The starting design was an 86-residue minibinder, built from two helices joined by a loop and directed at the protein takeout from thrips (Thripinae).

Target sequence: MKGKYRVNGKVLVLPIQGEGDCELRLENATGLFDVNARYLKNGGEKYAEVTDFRVEFNTTRLRMRFDNLFNGNAELSTQMNKFLNDNWVDILQELKPGVLEAFGGAFKEIANRIFLKVPFDKLFLP

Starting binder: SIQEIFRQLGLVLVRMNLNLSLARIYEAVIRIIDRFERRFPLSDEDRRILEDAKRELRRRRRRLRRAARRLRREAQRLAREAEEAS

Predicted starting complex, target first:
């Protein structure tokens, strides 16, 4: 079994909970998922294996907001947030490989821990 | 320079929050598996497989949370450096 998926999305708000609030926002984000899988037969049952899960994405703007960075020093926090948002392209390019690996690799591994051990027909019952 | 400190701090903060976000995704998958186990009769072997998968997800979630705590400490260090340089 072999599949390819394209996901088109717009603004994504990622509120992160906890102390010291932050928000990451990707505007006009588009993702491309390239999923390859195959069927295996074992003991009369069909199993699925994900053989490759590649993730690509692009966006027109990354916006960042980090609250309470400097122990109540509002001016320094404003300078920091302005710097990051003025240089968002460089920030995104440095982070992007890790993001792509984290989502693609993680999803492949999680899927295969289940798909290789539970027959396909049991996983996708109507 | 303060600009380089800002860059490093920003990277650390985003990496910390990505780790926490991925940990929440693993938590959601664990909950989905729990609901599946409650809804469908499973053989002992099938249940053991799903429990093993949940155990691995919990282990990975713990690693992500530990890494996020280390990144938080680094962010605090970098914030102090930025204050000293300002």
């Amino acid at each position: 079994m072999k599949g390819k998926y394209r996901v088109n999305g717009k603004v994504l708000v990622l509120p992160i909970q906890g102390e010291g609030d932050c928000e990451l926002r990707l505007e006009n984000a588009t993702g491309l998922f390239d999923v390859n899988a195959r069927y295996l037969k074992n003991g009369g049952e069909k199993y699925a294996e994900v053989t490759d899960f590649r993730v690509e994405f692009n966006t027109t703007r990354l916006r960042m907001r980090f609250d309470n960075l400097f122990n109540g020093n509002a001016e320094l926090s404003t300078q920091m947030n302005k710097f990051l948002n003025d240089n968002w392209v460089d920030i995104l390019q440095e982070l992007k490989p890790g993001v792509l690996e984290a989502f693609g690799g993680a999803f492949k591994e999680i899927a295969n821990r289940i798909f290789l051990k539970v027959p396909f027909d049991k996983l996708f019952l109507p | 320079s303060i600009q380089e400190i800002f860059r490093q701090l920003g990277l650390v903060l985003v990496r910390m929050n990505l780790n926490l976000s991925l940990a929440r995704i693993y938590e959601a998958v664990i909950r989905i598996i729990d609901r599946f186990e409650r809804r469908f009769p499973l053989s002992d072997e099938d249940r053991r497989i799903l429990e093993d998968a949940k155990r691995e997800l919990r282990r990975r979630r713990r690693r992500l949370r530990r890494a996020a705590r280390r990144l938080r400490r680094e962010a605090q260090r970098l914030a102090r450096e930025a204050e000293e340089a300002s």

The binder's first helix laid hydrophobic side chains along a largely nonpolar stretch of the target, from L76 and F83 to F103 and F107. Its second helix met the target's charged E109, R113 and K117, then reached the target's F70 near its far end. All structures and outcomes here are model predictions, and experiments might tell a different story.

## Trial 1: Q3→T

Q3, near the start of the binder's first helix, rested against the target's F83. The Q3→T variant was predicted to bind no differently from the starting design, which remained the working design. Threonine kept the contact, suggesting that a shorter polar side chain served equally well here.

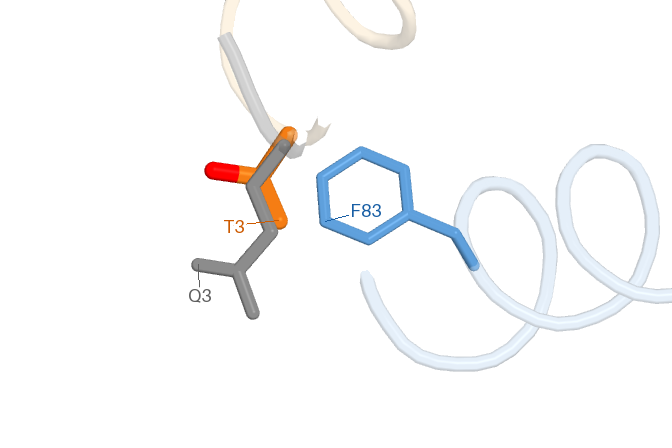
Q3→T beside the target's F83, with the old side chain in gray, the new one in orange and target residues in blue. Only one of the repeated predictions is pictured each time, with dashes for its possible hydrogen bonds; only those that persist from model to model count as bonds in the text.

## Trial 2: V29→L

V29, in the first helix, had no consistent contact with the target. V29→L left the binder's predicted hold looser and was dropped. The variant could not be placed reliably, so contacts offered no explanation, though the longer leucine may have lacked room.

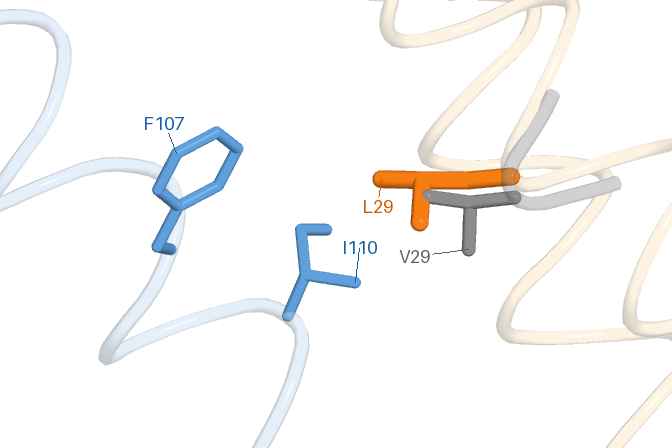
V29→L with the target's F107 and I110.

## Trial 3: G10→L

G10, also in the first helix, only grazed the target's M80 and L84. The binder with G10→L was predicted to underperform the working design and was set aside. Its placement was uncertain. Glycine lets a helix approach a surface closely, and leucine may have obstructed that approach.

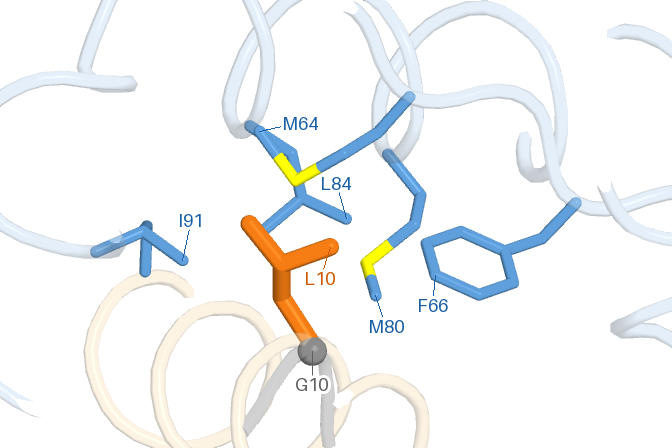
G10→L laid onto the earlier pose, with the target's M64, F66, M80, L84 and I91.

## Trial 4: F6→Y

The binder's F6 nestled among the target's helical L76, Q79, M80 and F83. The F6→Y variant was predicted to associate far less readily and was discarded. No dependable pose emerged. Tyrosine adds only a hydroxyl, but burying that group in mostly nonpolar surroundings without a hydrogen-bond partner could have been costly.

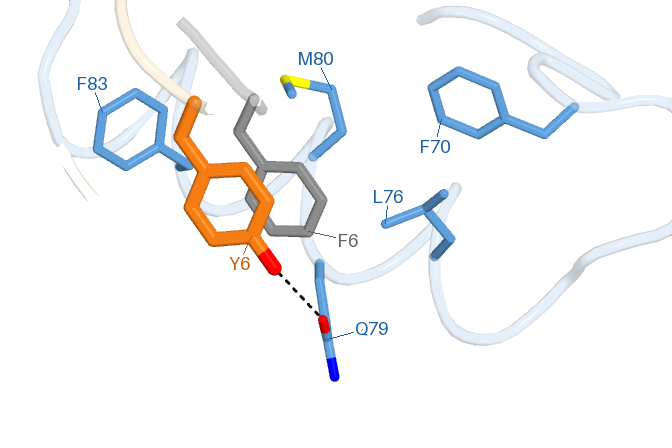
F6→Y among the target's F70, L76, Q79, M80 and F83.

## Trial 5: I49→R

I49, in the second helix, lay against the target's K117 and V118. The modelled complex bearing I49→R was about as tight as before, so the working design stood. Arginine still leaned on the target's K117 and formed hydrogen bonds to its backbone and to the target's Y47. These may merely have compensated for losing the hydrophobic contact with the target's V118.

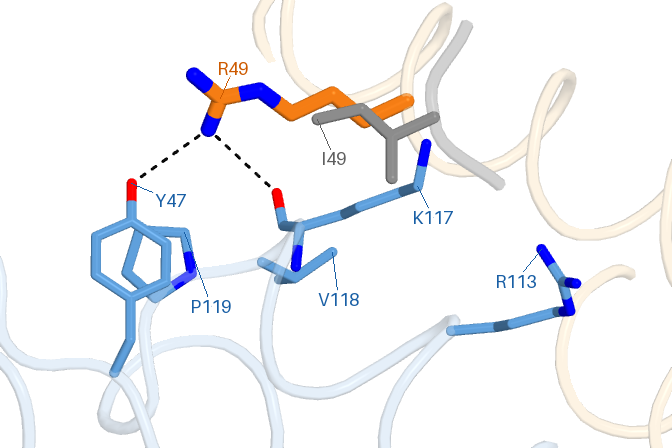
I49→R with the target's Y47, R113, K117, V118 and P119.

## Trial 6: V14→F

V14, in the first helix, sat against the target's L24, on a strand, and L95, on a helix. Once V14→F was introduced, the predicted interaction weakened, and valine was retained. The pose was unresolved, but a space suited to valine may have been too small for an aromatic ring.

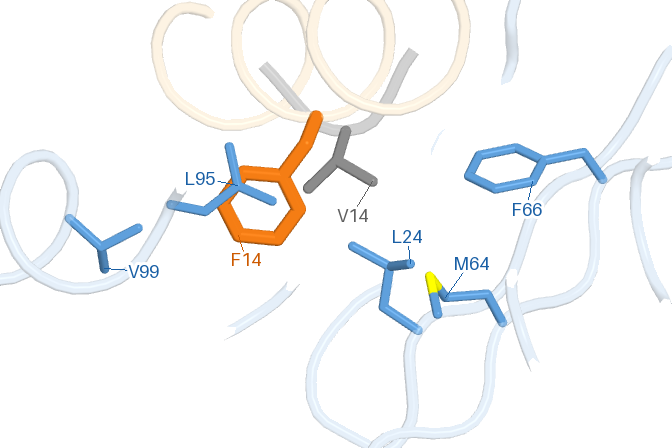
V14→F with the target's L24, M64, F66, L95 and V99.

## Trial 7: L22→D

L22, midway along the first helix, just brushed the target's A102. The L22→D variant was a far weaker binder in the prediction and was rejected. It had no trustworthy pose, and so slight an original contact hardly explained the loss. Aspartate may have brought a charge into nonpolar surroundings or destabilized the helix.

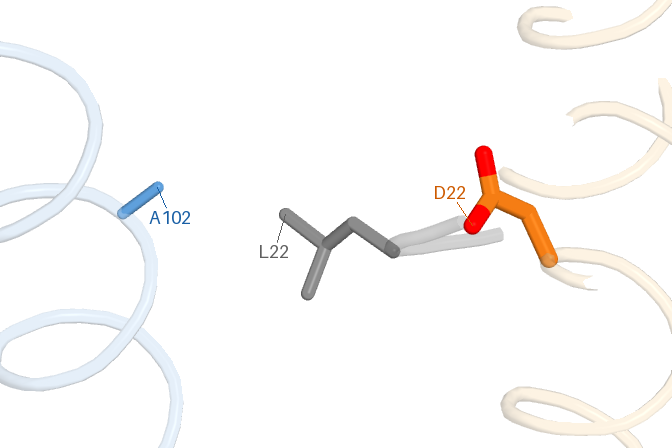
L22→D laid onto the earlier pose, beside the target's A102.

## Trial 8: R7→F, L9→W and L13→W

In the first helix, R7 skimmed the target's F83, D90 and I91, L9 touched its F70 and M80, and L13 met its F66. Together, R7→F, L9→W and L13→W left the predicted hold about as it was, and the set was not adopted. The binder nevertheless took a different pose, with F7 against the target's R113 and neither tryptophan in steady contact. The bulky rings may not have fitted the original arrangement, and the shift obscured each mutation's own effect.

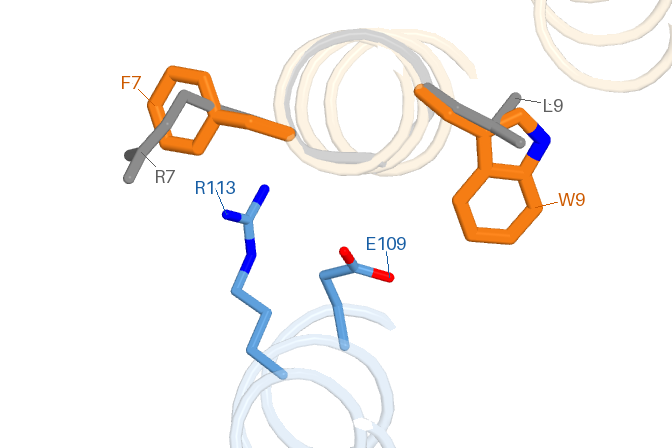
R7→F and L9→W with the target's E109 and R113, the old binder laid onto the new pose.

## Trial 9: I2→V, R15→Q and L50→P

In the first helix, I2 lightly touched the target's L76 and R15 formed a salt bridge with its E94. In the second, L50 contacted the target's I114. The binder with I2→V, R15→Q and L50→P was predicted to fall far short of the working design and went no further. Its pose was unreliable. Glutamine could not preserve the salt bridge, and proline tends to break helices, but the trial did not separate these possible causes.

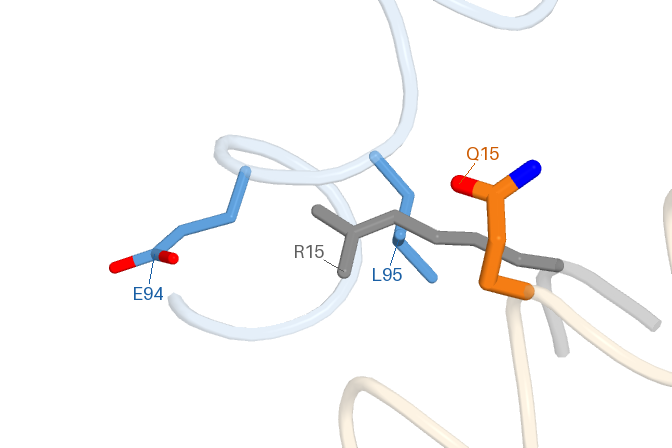
R15→Q with the target's E94 and L95.

## Trial 10: I2→R, L50→F and A79→D

The binder's I2 and L50 still lay by the target's L76 and I114, respectively, while A79, late in the second helix, touched the target's F70. The variant combining I2→R, L50→F and A79→D was predicted to associate less readily and was not kept. No convincing pose was found. New charges beside nonpolar residues or extra bulk at position 50 could have been responsible.

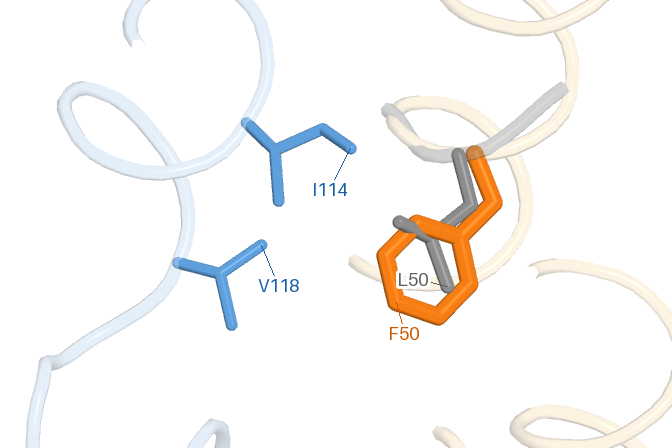
L50→F laid onto the earlier pose, with the target's I114 and V118.

## Trial 11: A82→F

A82, near the end of the second helix, rested on the target's loop residue F70. With A82→F, the modelled complex was far looser, so alanine stayed. The variant's placement was doubtful. A methyl group may have been all that fitted where the helix passed the target's ring.

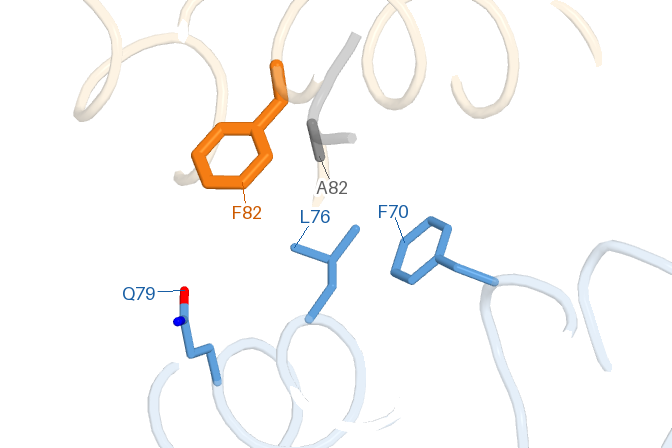
A82→F with the target's F70, L76 and Q79.

## Trial 12: R7→F

The binder's R7, in glancing contact with the target's F83, D90 and I91, was now changed alone. Once R7→F was introduced, the predicted interaction strengthened, and this variant became the working design. Phenylalanine settled firmly against those same residues, its ring probably covering the nonpolar ones better than arginine had. Elsewhere, the binder's Y26 gained a hydrogen bond to the target's E109, while its L50 and L57 lost contacts. The tryptophans in trial 8 had apparently masked this benefit.

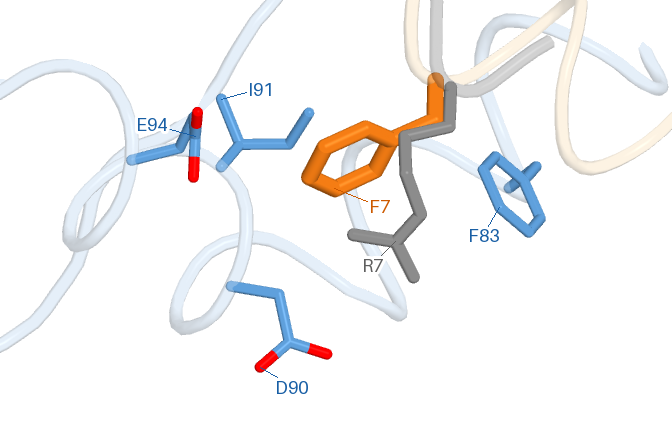
R7→F with the target's F83, D90, I91 and E94.

## Trial 13: N17→M, L18→A and V29→G

Along the first helix, N17 touched the target's I16 and C22, L18 its V99 and F103, and V29 now its I110. The variant with N17→M, L18→A and V29→G was predicted to be a far stronger binder and became the working design.

Methionine reached across the target's strand residues L12, C22, E23, L24 and F66, while alanine and glycine barely reached their former partners. Further along, the binder's I33 and F36 gained contacts with the target's I114 and L123, respectively. The flexible, nonpolar methionine may have filled the site better, and the smaller residues may have let the helix settle, but no mutation could be credited individually.

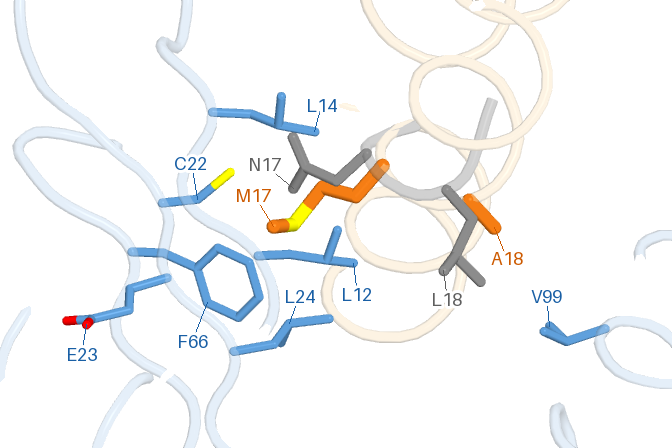
N17→M and L18→A with the target's L12, L14, C22, E23, L24, F66 and V99.

## Trial 14: A53→N

A53, in the second helix, lay against the target's R113. A53→N left the predicted hold far looser and was abandoned. The binder moved to a different pose, with asparagine against the target's Q17 and F70. A larger, polar side chain that favors helices less than alanine may have disrupted the original close fit.

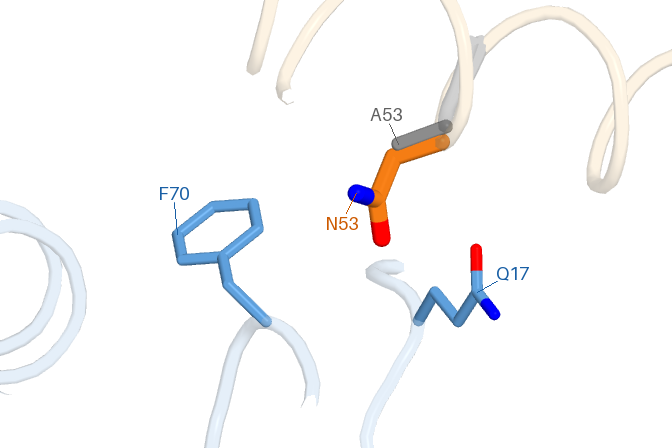
A53→N with the target's Q17 and F70, the old binder laid onto the new pose.

## Trial 15: L42→F

L42, in the loop between the binder's helices, made no lasting contact with the target. The binder with L42→F was predicted to outbind the working design and replaced it. Phenylalanine reached the target's V118, also in a loop, probably extending the hydrophobic interface to a spot that leucine had missed.

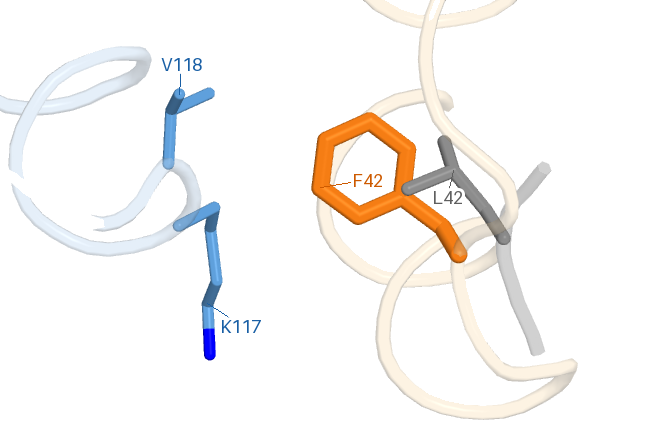
L42→F with the target's K117 and V118, the old binder laid onto the new pose.

## Trial 16: Q3→N, I25→T and E56→D

In the first helix, Q3 touched the target's F83 and I25 its F103 and F107. In the second, E56 lay along the target's R113. The variant with Q3→N, I25→T and E56→D was predicted to associate about as readily as the working design, which stayed unchanged. Asparagine kept its contact, whereas threonine retained only the one with the target's F107. Aspartate formed a salt bridge with the target's R113 but sat near its like-charged E109, so gains and losses may have cancelled.

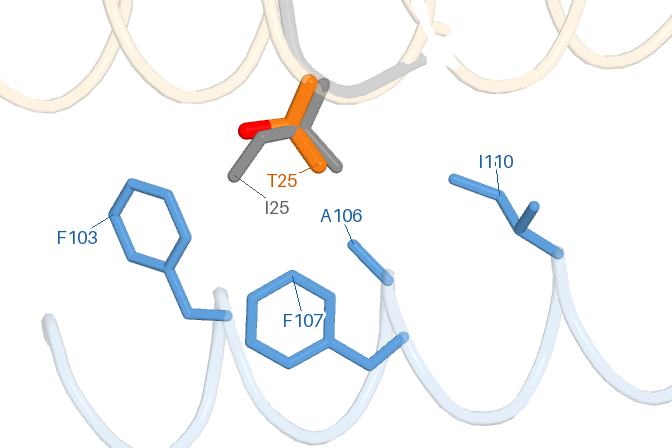
I25→T with the target's F103, A106, F107 and I110.

## Trial 17: M16→L, G29→F and A53→L

The binder's M16 touched the target's I16, G29 grazed its I110, and A53 met its R113. With M16→L, G29→F and A53→L, the modelled complex was far looser, and the set was rejected.

The binder's L16 had no steady partner, although F29 contacted the target's I110 and L53 its R113 and I114. Meanwhile, the binder's L22 and I25 lost contacts with the target's A102 and F107, and Y26 lost its hydrogen bond. Added bulk may have pushed the helices away, consistent with the earlier enlargements at positions 29 and 53, though no single cause was isolated.

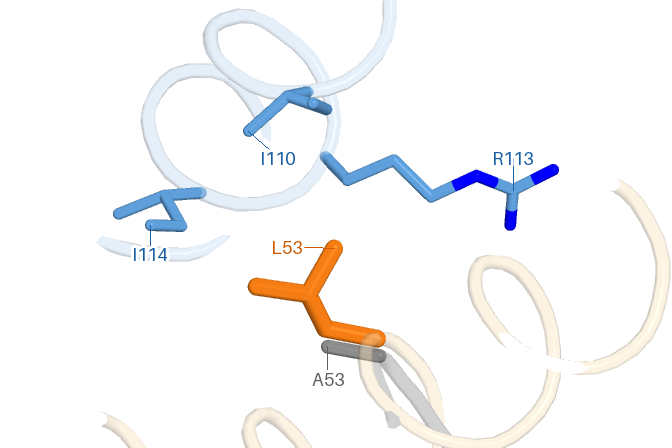
A53→L with the target's I110, R113 and I114, the old binder laid onto the new pose.

## The final design and what the target wants

The best design came from trial 15 and carried R7→F, N17→M, L18→A, V29→G and L42→F. It was predicted to bind far better than the start, with a confidently modelled interface.

Final binder: SIQEIFFQLGLVLVRMMANLSLARIYEAGIRIIDRFERRFPFSDEDRRILEDAKRELRRRRRRLRRAARRLRREAQRLAREAEEAS

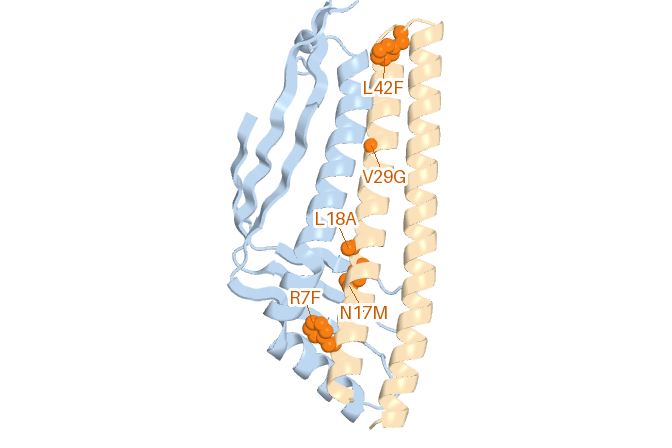
The final complex, with the target in pale blue, the binder in pale orange and side chains that differ from the start as orange spheres.

The predictions favored a long hydrophobic face on the binder's first helix. The binder's F6 and F7 flanked the target's F83, while L9, L11, L13, V14, L22 and I25 continued the nonpolar surface. Phenylalanine was also preferred at binder position 42, beside the target's V118. Methionine at 17, reaching the target's strands, was favored as a package with small residues at 18 and 29.

Polar contacts gathered around the target's E109, which accepted a hydrogen bond from the binder's Y26 and formed a salt bridge with its R60. Binder positions 3 and 49 tolerated the polar replacements tried, without predicted gain.

The predictions argued against larger side chains at binder positions 10, 14, 29, 53 and 82, a hydroxyl on the ring at 6, and aspartate at 22. Overall, they favored nonpolar side chains where the target offered uncovered surface, and compact ones where the helices already lay close.